The target, an excisionase from Burkholderiales, posed a problem of mixed chemistry: a binder had to cover exposed nonpolar side chains while accommodating the charged groups and polar loops beside them. Every structure and binding outcome described here was computed rather than measured.

Target sequence: MTNDQQYRWVKLSRHCEMTGDTPDAVHARRRKQQWTDGVQCKLGKDGNLYVNPEEWNKWVEGNQPETSHVRVA

Starting minibinder, 74 residues: SELERALEAAIARNASPENAERRRAIEMLLRMYRRRHRAARKALKGAGPEERRLIRSMYRRFVRTLRRWLAAAQ

The binder's second and third helices lay across target Met18, Pro53 and Val60. Around these stood the target's charged Arg14, Glu54 and Glu61 and a loop carrying Gln64 to Thr67. Each step was compared with the baseline, the best design up to that point.

## Step 1: Glu50→Asp and Arg61→Trp

Both substitutions lay in the binder's third helix, where Glu50 rested against target Tyr7, and Arg61 touched target Asn57 and formed salt bridges with Glu54 and Glu61. In the prediction, the mutant looked like a large step backward. No reliable complex emerged. Losing the salt bridges was a plausible cause, although neither substitution was tested alone.

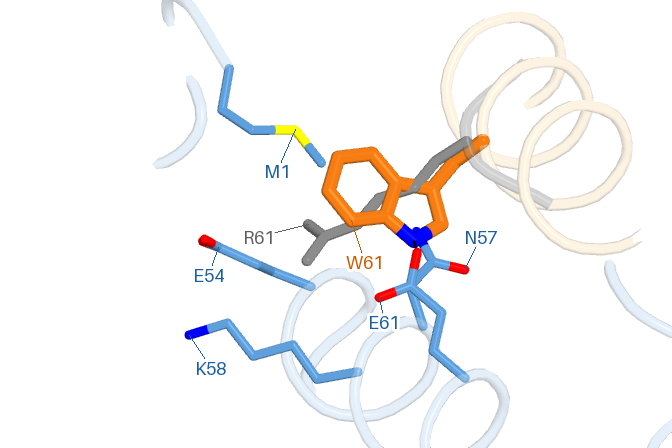
Arg61→Trp, with the old side chain in gray, the new one in orange, and target residues including Glu54, Asn57 and Glu61 in blue. Each close-up shows one of several predicted models, with close polar atoms joined by dashes; a bond that most other predictions lack is treated as absent in the text.

## Step 2: Ala25→Tyr

Ala25, in the binder's second helix, touched target Thr67. Tighter binding was computed for tyrosine here, and the variant became the baseline. Tyr25 kept that contact, lay against target Pro65 and formed a hydrogen bond with Gln64. The longer side chain probably helped by reaching loop surface that a methyl group could not.

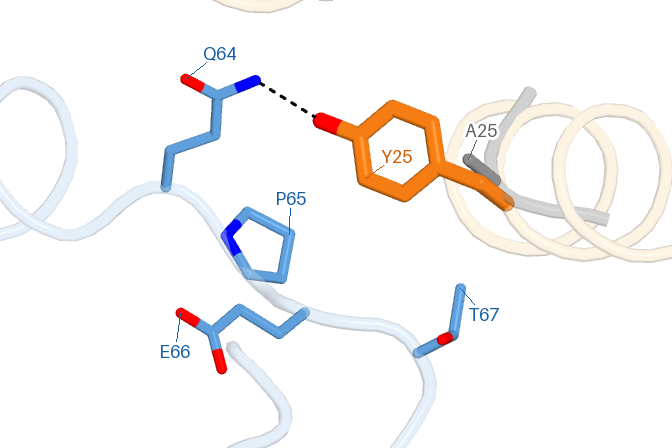
Ala25→Tyr beside target Gln64, Pro65 and Thr67.

## Step 3: Ile55→Trp

Binder Ile55, in the third helix, sat against target Met18. The tryptophan variant was predicted to be a far weaker binder than the baseline. It could not be placed on the target with confidence, which suggested that the rigid indole ring was too large for a space that suited isoleucine.

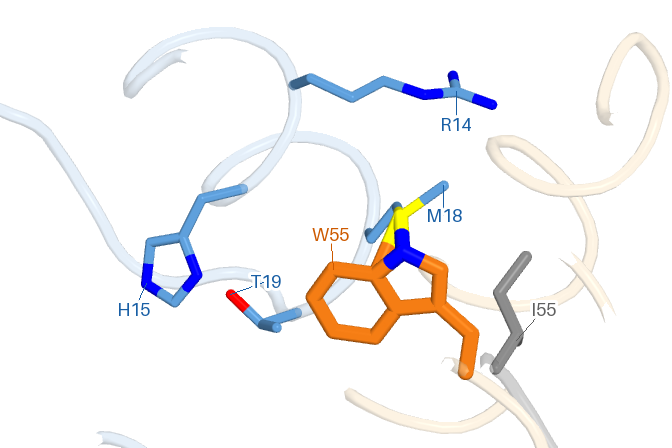
Ile55→Trp beside target Arg14, Met18 and Thr19.

## Step 4: Trp69→Phe

Near the end of the third helix, binder Trp69 covered target Val60, Gln64 and Pro65. With phenylalanine there, the modelled complex held together less tightly than the baseline. Phe69 only grazed target Val60 and Glu61. Although still aromatic, the smaller ring apparently could not span the distance from the target's helix to its loop.

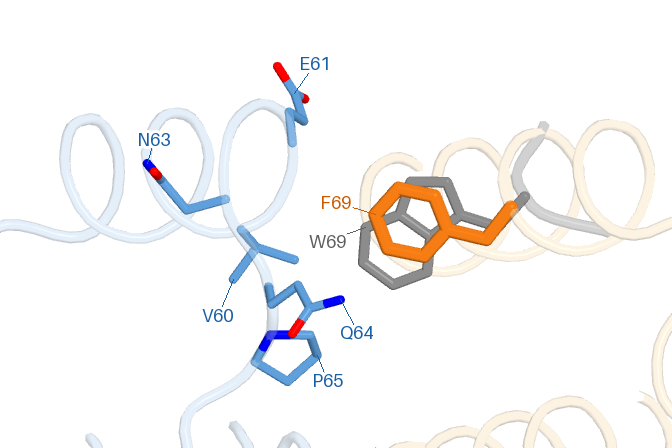
Trp69→Phe with target Val60, Glu61, Gln64 and Pro65.

## Step 5: Tyr25→Trp and Ile55→Glu

Binder Tyr25 engaged target Gln64, Pro65 and Thr67, while Ile55 met target Met18. This pair of substitutions looked like a severe setback in the prediction. No dependable binding geometry was found. Burying a carboxylate against methionine would be costly, since it would shed water without gaining a partner, but the larger ring at position 25 may also have contributed.

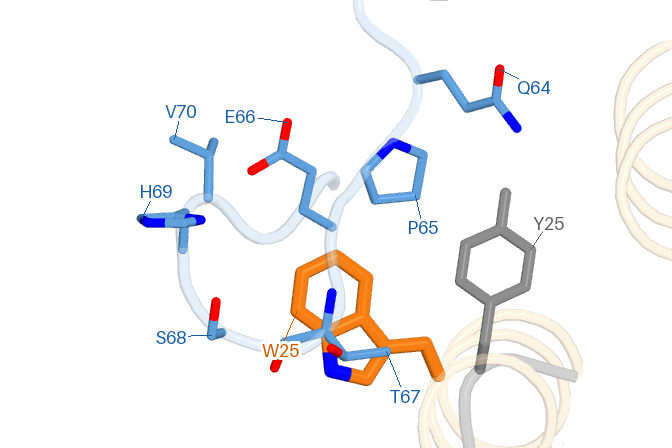
Tyr25→Trp, overlaid on the baseline pose, near target Gln64, Pro65 and Thr67.

## Step 6: Glu21→Arg and Trp69→Ser

Glu21, in the binder's second helix, only brushed target Thr67, whereas Trp69 lay across target Val60, Gln64 and Pro65. Much weaker binding was computed for the double substitution. The binder's placement became uncertain. Given step 4, replacing the indole with a small polar group seemed the likelier cause, though the charge reversal could not be excluded.

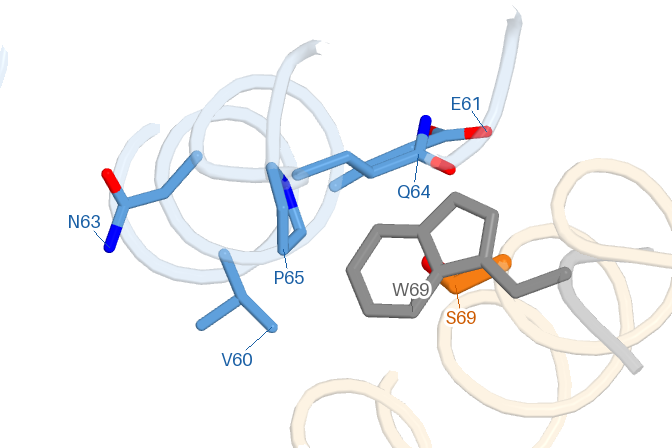
Trp69→Ser with target Val60, Gln64 and Pro65.

## Step 7: Met28→Gln and Arg36→Lys

In the binder's second helix, Met28 touched target Pro65, and Arg36 lay against target Thr19 and Trp56. The variant was predicted to be about as effective a binder as the baseline, which was retained. Gln28 skimmed target Pro65, His69 and Val70, while Lys36 kept target Thr19 and exchanged Trp56 for Ala73. Either these contacts mattered little or the two changes offset each other.

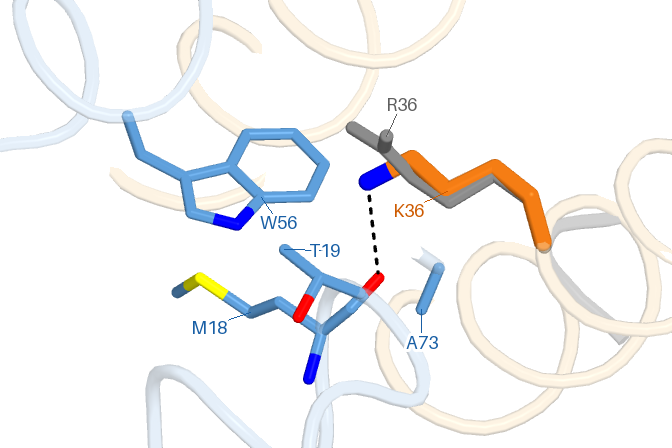
Arg36→Lys among target Thr19, Trp56 and Ala73.

## Step 8: Trp69→Arg

Arginine replaced the binder tryptophan that covered target Val60, Gln64 and Pro65. The complex was expected to be far less tight than the baseline. No trustworthy pose was obtained. Arginine is long, but its flexible chain and charged tip were presumably poor substitutes for a broad ring over valine and proline, even with target Glu61 nearby.

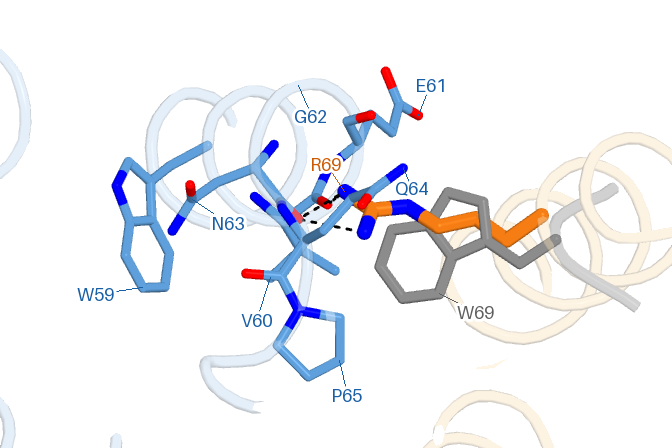
Trp69→Arg with target Val60, Glu61, Gln64 and Pro65.

## Step 9: Thr65→His

Binder Thr65, in the third helix, rested against target Glu61. As modelled, the histidine mutant looked much worse than the baseline. There was no reliable structure from which to read new contacts. The imidazole may have been too bulky for this position, which lay between binder Arg61 and Trp69 on the same helical face.

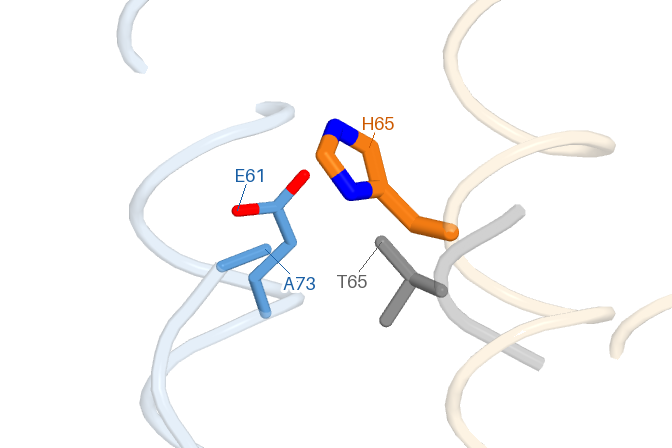
Thr65→His near target Glu61 and Ala73.

## Step 10: Ala43→Leu

Ala43, in the binder's second helix, touched target Met18 and shared a backbone hydrogen bond with target Arg14. The calculation gave far weaker binding with leucine. The chains adopted no well-defined arrangement. A backbone hydrogen bond requires a close approach, and the larger side chain probably held the two helices apart.

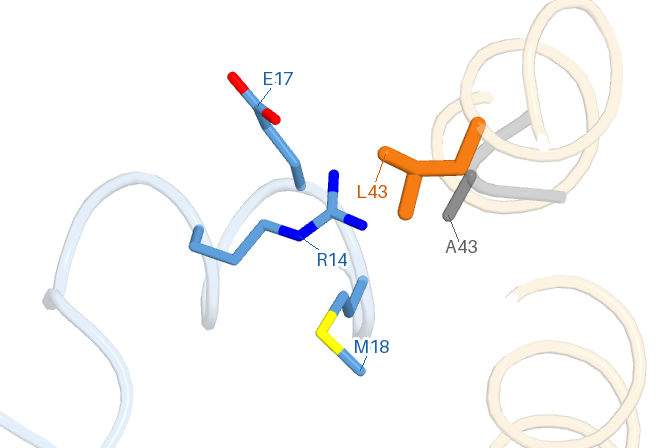
Ala43→Leu beside target Arg14, Glu17 and Met18.

## Step 11: Arg36→Gln and Glu50→Asp

Binder Arg36 contacted target Thr19 and Trp56, and in this baseline Glu50 formed a hydrogen bond with target Gln6. The variant was predicted to be a far stronger binder, and both substitutions joined Tyr25 in the baseline.

Gln36 kept only target Thr19, and Asp50 lightly touched target Asn3, Gln6 and Tyr7. These sparser contacts did not explain the gain, and neither substitution could be credited alone. The result did show that Asp50 could be tolerated, pointing to Arg61→Trp as the likelier problem in step 1.

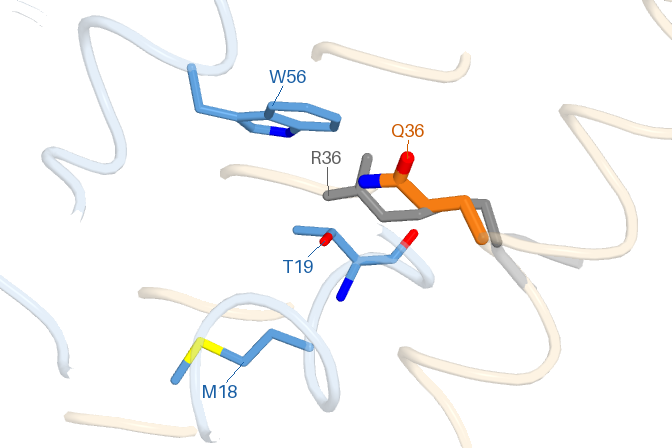
Arg36→Gln beside target Met18, Thr19 and Trp56.

## Step 12: Gln36→Arg and Ala73→Leu

Binder Gln36 touched target Thr19, while Ala73, at the end of the binder's third helix, had no consistent partner. The variant's complex was predicted to be less tight than the baseline. Arg36 regained target Trp56, Leu73 grazed target Thr67, and binder Arg35 gained a hydrogen bond to the backbone of target Gly20. Together with step 11, this hinted that glutamine suited position 36 better despite touching less, although Leu73 may have shared responsibility.

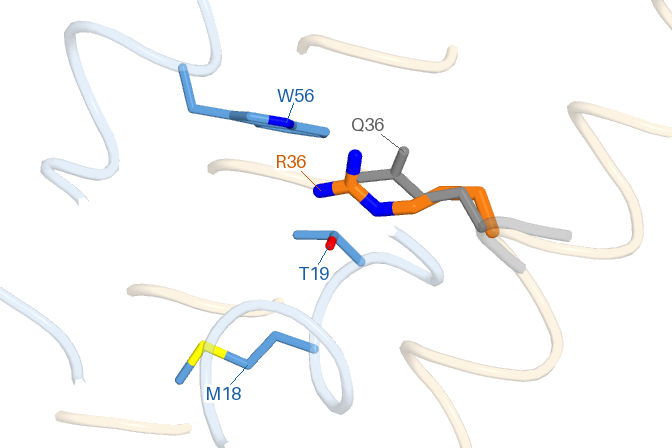
Gln36→Arg beside target Met18, Thr19 and Trp56.

## Step 13: Phe62→Trp

Phe62, in the binder's third helix, made a nonpolar contact with target Val60. The tryptophan mutant looked like a step backward in the prediction. Trp62 still met Val60, but binder Trp69 lost the contact it had with target Glu61 in this baseline. The larger ring may have disturbed nearby packing without reaching a new partner.

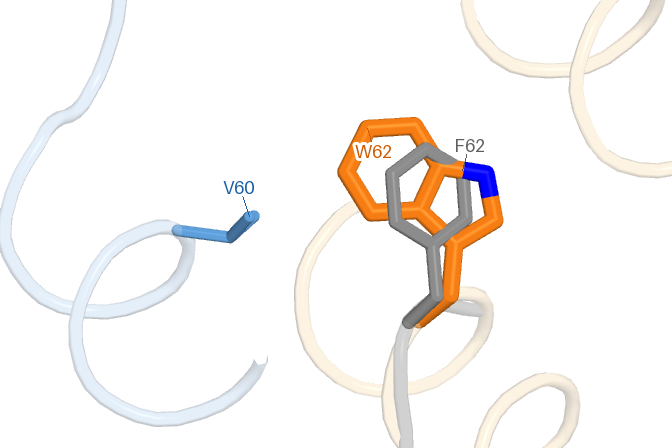
Phe62→Trp next to target Val60.

## Step 14: Asp50→Glu and Trp69→Gln

Binder Asp50 brushed target Asn3, Gln6 and Tyr7, while Trp69 covered target Val60, Glu61, Gln64 and Pro65. Computed binding was much weaker for this pair. The variant could not be positioned reliably. Loss of the indole was the probable cause, in line with the other substitutions at position 69, but restoring Glu50 could have added to it.

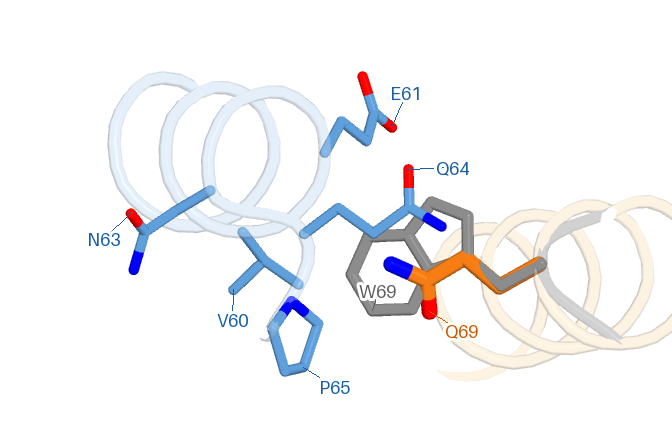
Trp69→Gln, overlaid on the baseline pose, with target Val60, Glu61, Gln64 and Pro65.

## Step 15: Tyr25→Arg and Met28→Val

Both binder residues touched target Pro65, and Tyr25 also met target Thr67 and hydrogen-bonded to Gln64. The variant was expected to bind about as well as the baseline, so neither substitution was kept. Arg25 scarcely reached Thr67, Val28 stayed against Pro65, and binder Asp50 settled against target Tyr7. The tyrosine's hydrogen bond thus seemed dispensable here, perhaps because valine or the shift elsewhere compensated.

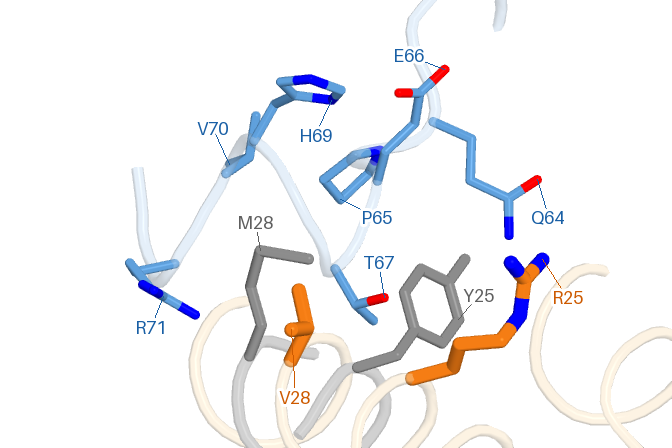
Tyr25→Arg and Met28→Val near target Gln64, Pro65 and Thr67.

## Step 16: Glu51→Tyr

In the third helix, binder Glu51 lay against target Tyr7 and Met18 and formed a salt bridge with Arg14. With tyrosine, the modelled complex bound less tightly than the baseline. Tyr51 touched the same residues and hydrogen-bonded to target Glu17, while binder Ala43, Asp50 and Met58 gained contacts with target Glu17, Tyr7 and Met18, respectively. However, target Arg14 lost both the salt bridge and its backbone hydrogen bond with Ala43, which probably outweighed the additions.

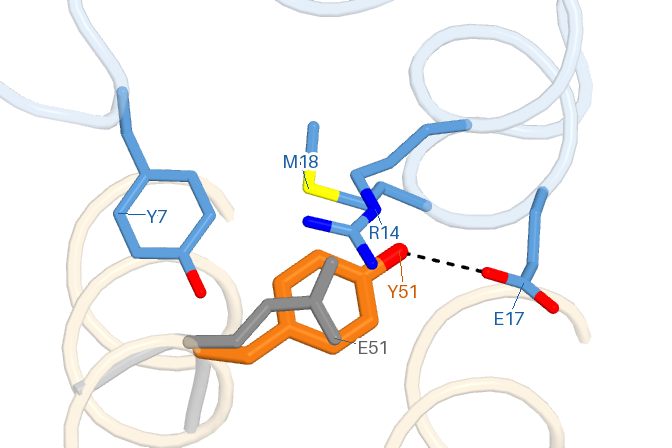
Glu51→Tyr among target Tyr7, Arg14, Glu17 and Met18.

## The best design and the target's preferences

The best design came from step 11. It carried Ala25→Tyr, Arg36→Gln and Glu50→Asp, and was predicted to bind far better than the start.

Final sequence: SELERALEAAIARNASPENAERRRYIEMLLRMYRRQHRAARKALKGAGPDERRLIRSMYRRFVRTLRRWLAAAQ

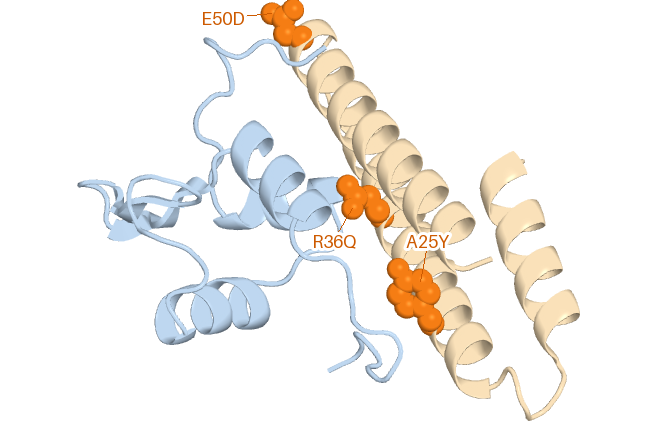
The final complex, with the target in pale blue, the binder in pale orange, and side chains differing from the start as orange spheres.

The predictions favored tryptophan at binder position 69, spanning target Val60 and the adjoining loop. Phenylalanine fared worse, and every variant with a polar or charged residue there fared far worse. They also favored keeping Ala43 small and Ile55 aliphatic against target Met18, Phe62 against target Val60, and Thr65 compact beside target Glu61. Binder Leu54 and Met58 completed the nonpolar face but were never varied.

Among the charged positions, the predictions favored binder Glu51 opposite target Arg14 and, less directly, binder Arg61 opposite target Glu54 and Glu61. Tyrosine served better than alanine at binder position 25, although arginine did about as well when paired with Val28. Neutral Gln36 and the short, acidic Asp50 were favored together. The changes to avoid, on this computed evidence, were removing the indole at position 69, adding bulk at positions 43, 55, 62 or 65, and trading a salt bridge for an aromatic ring.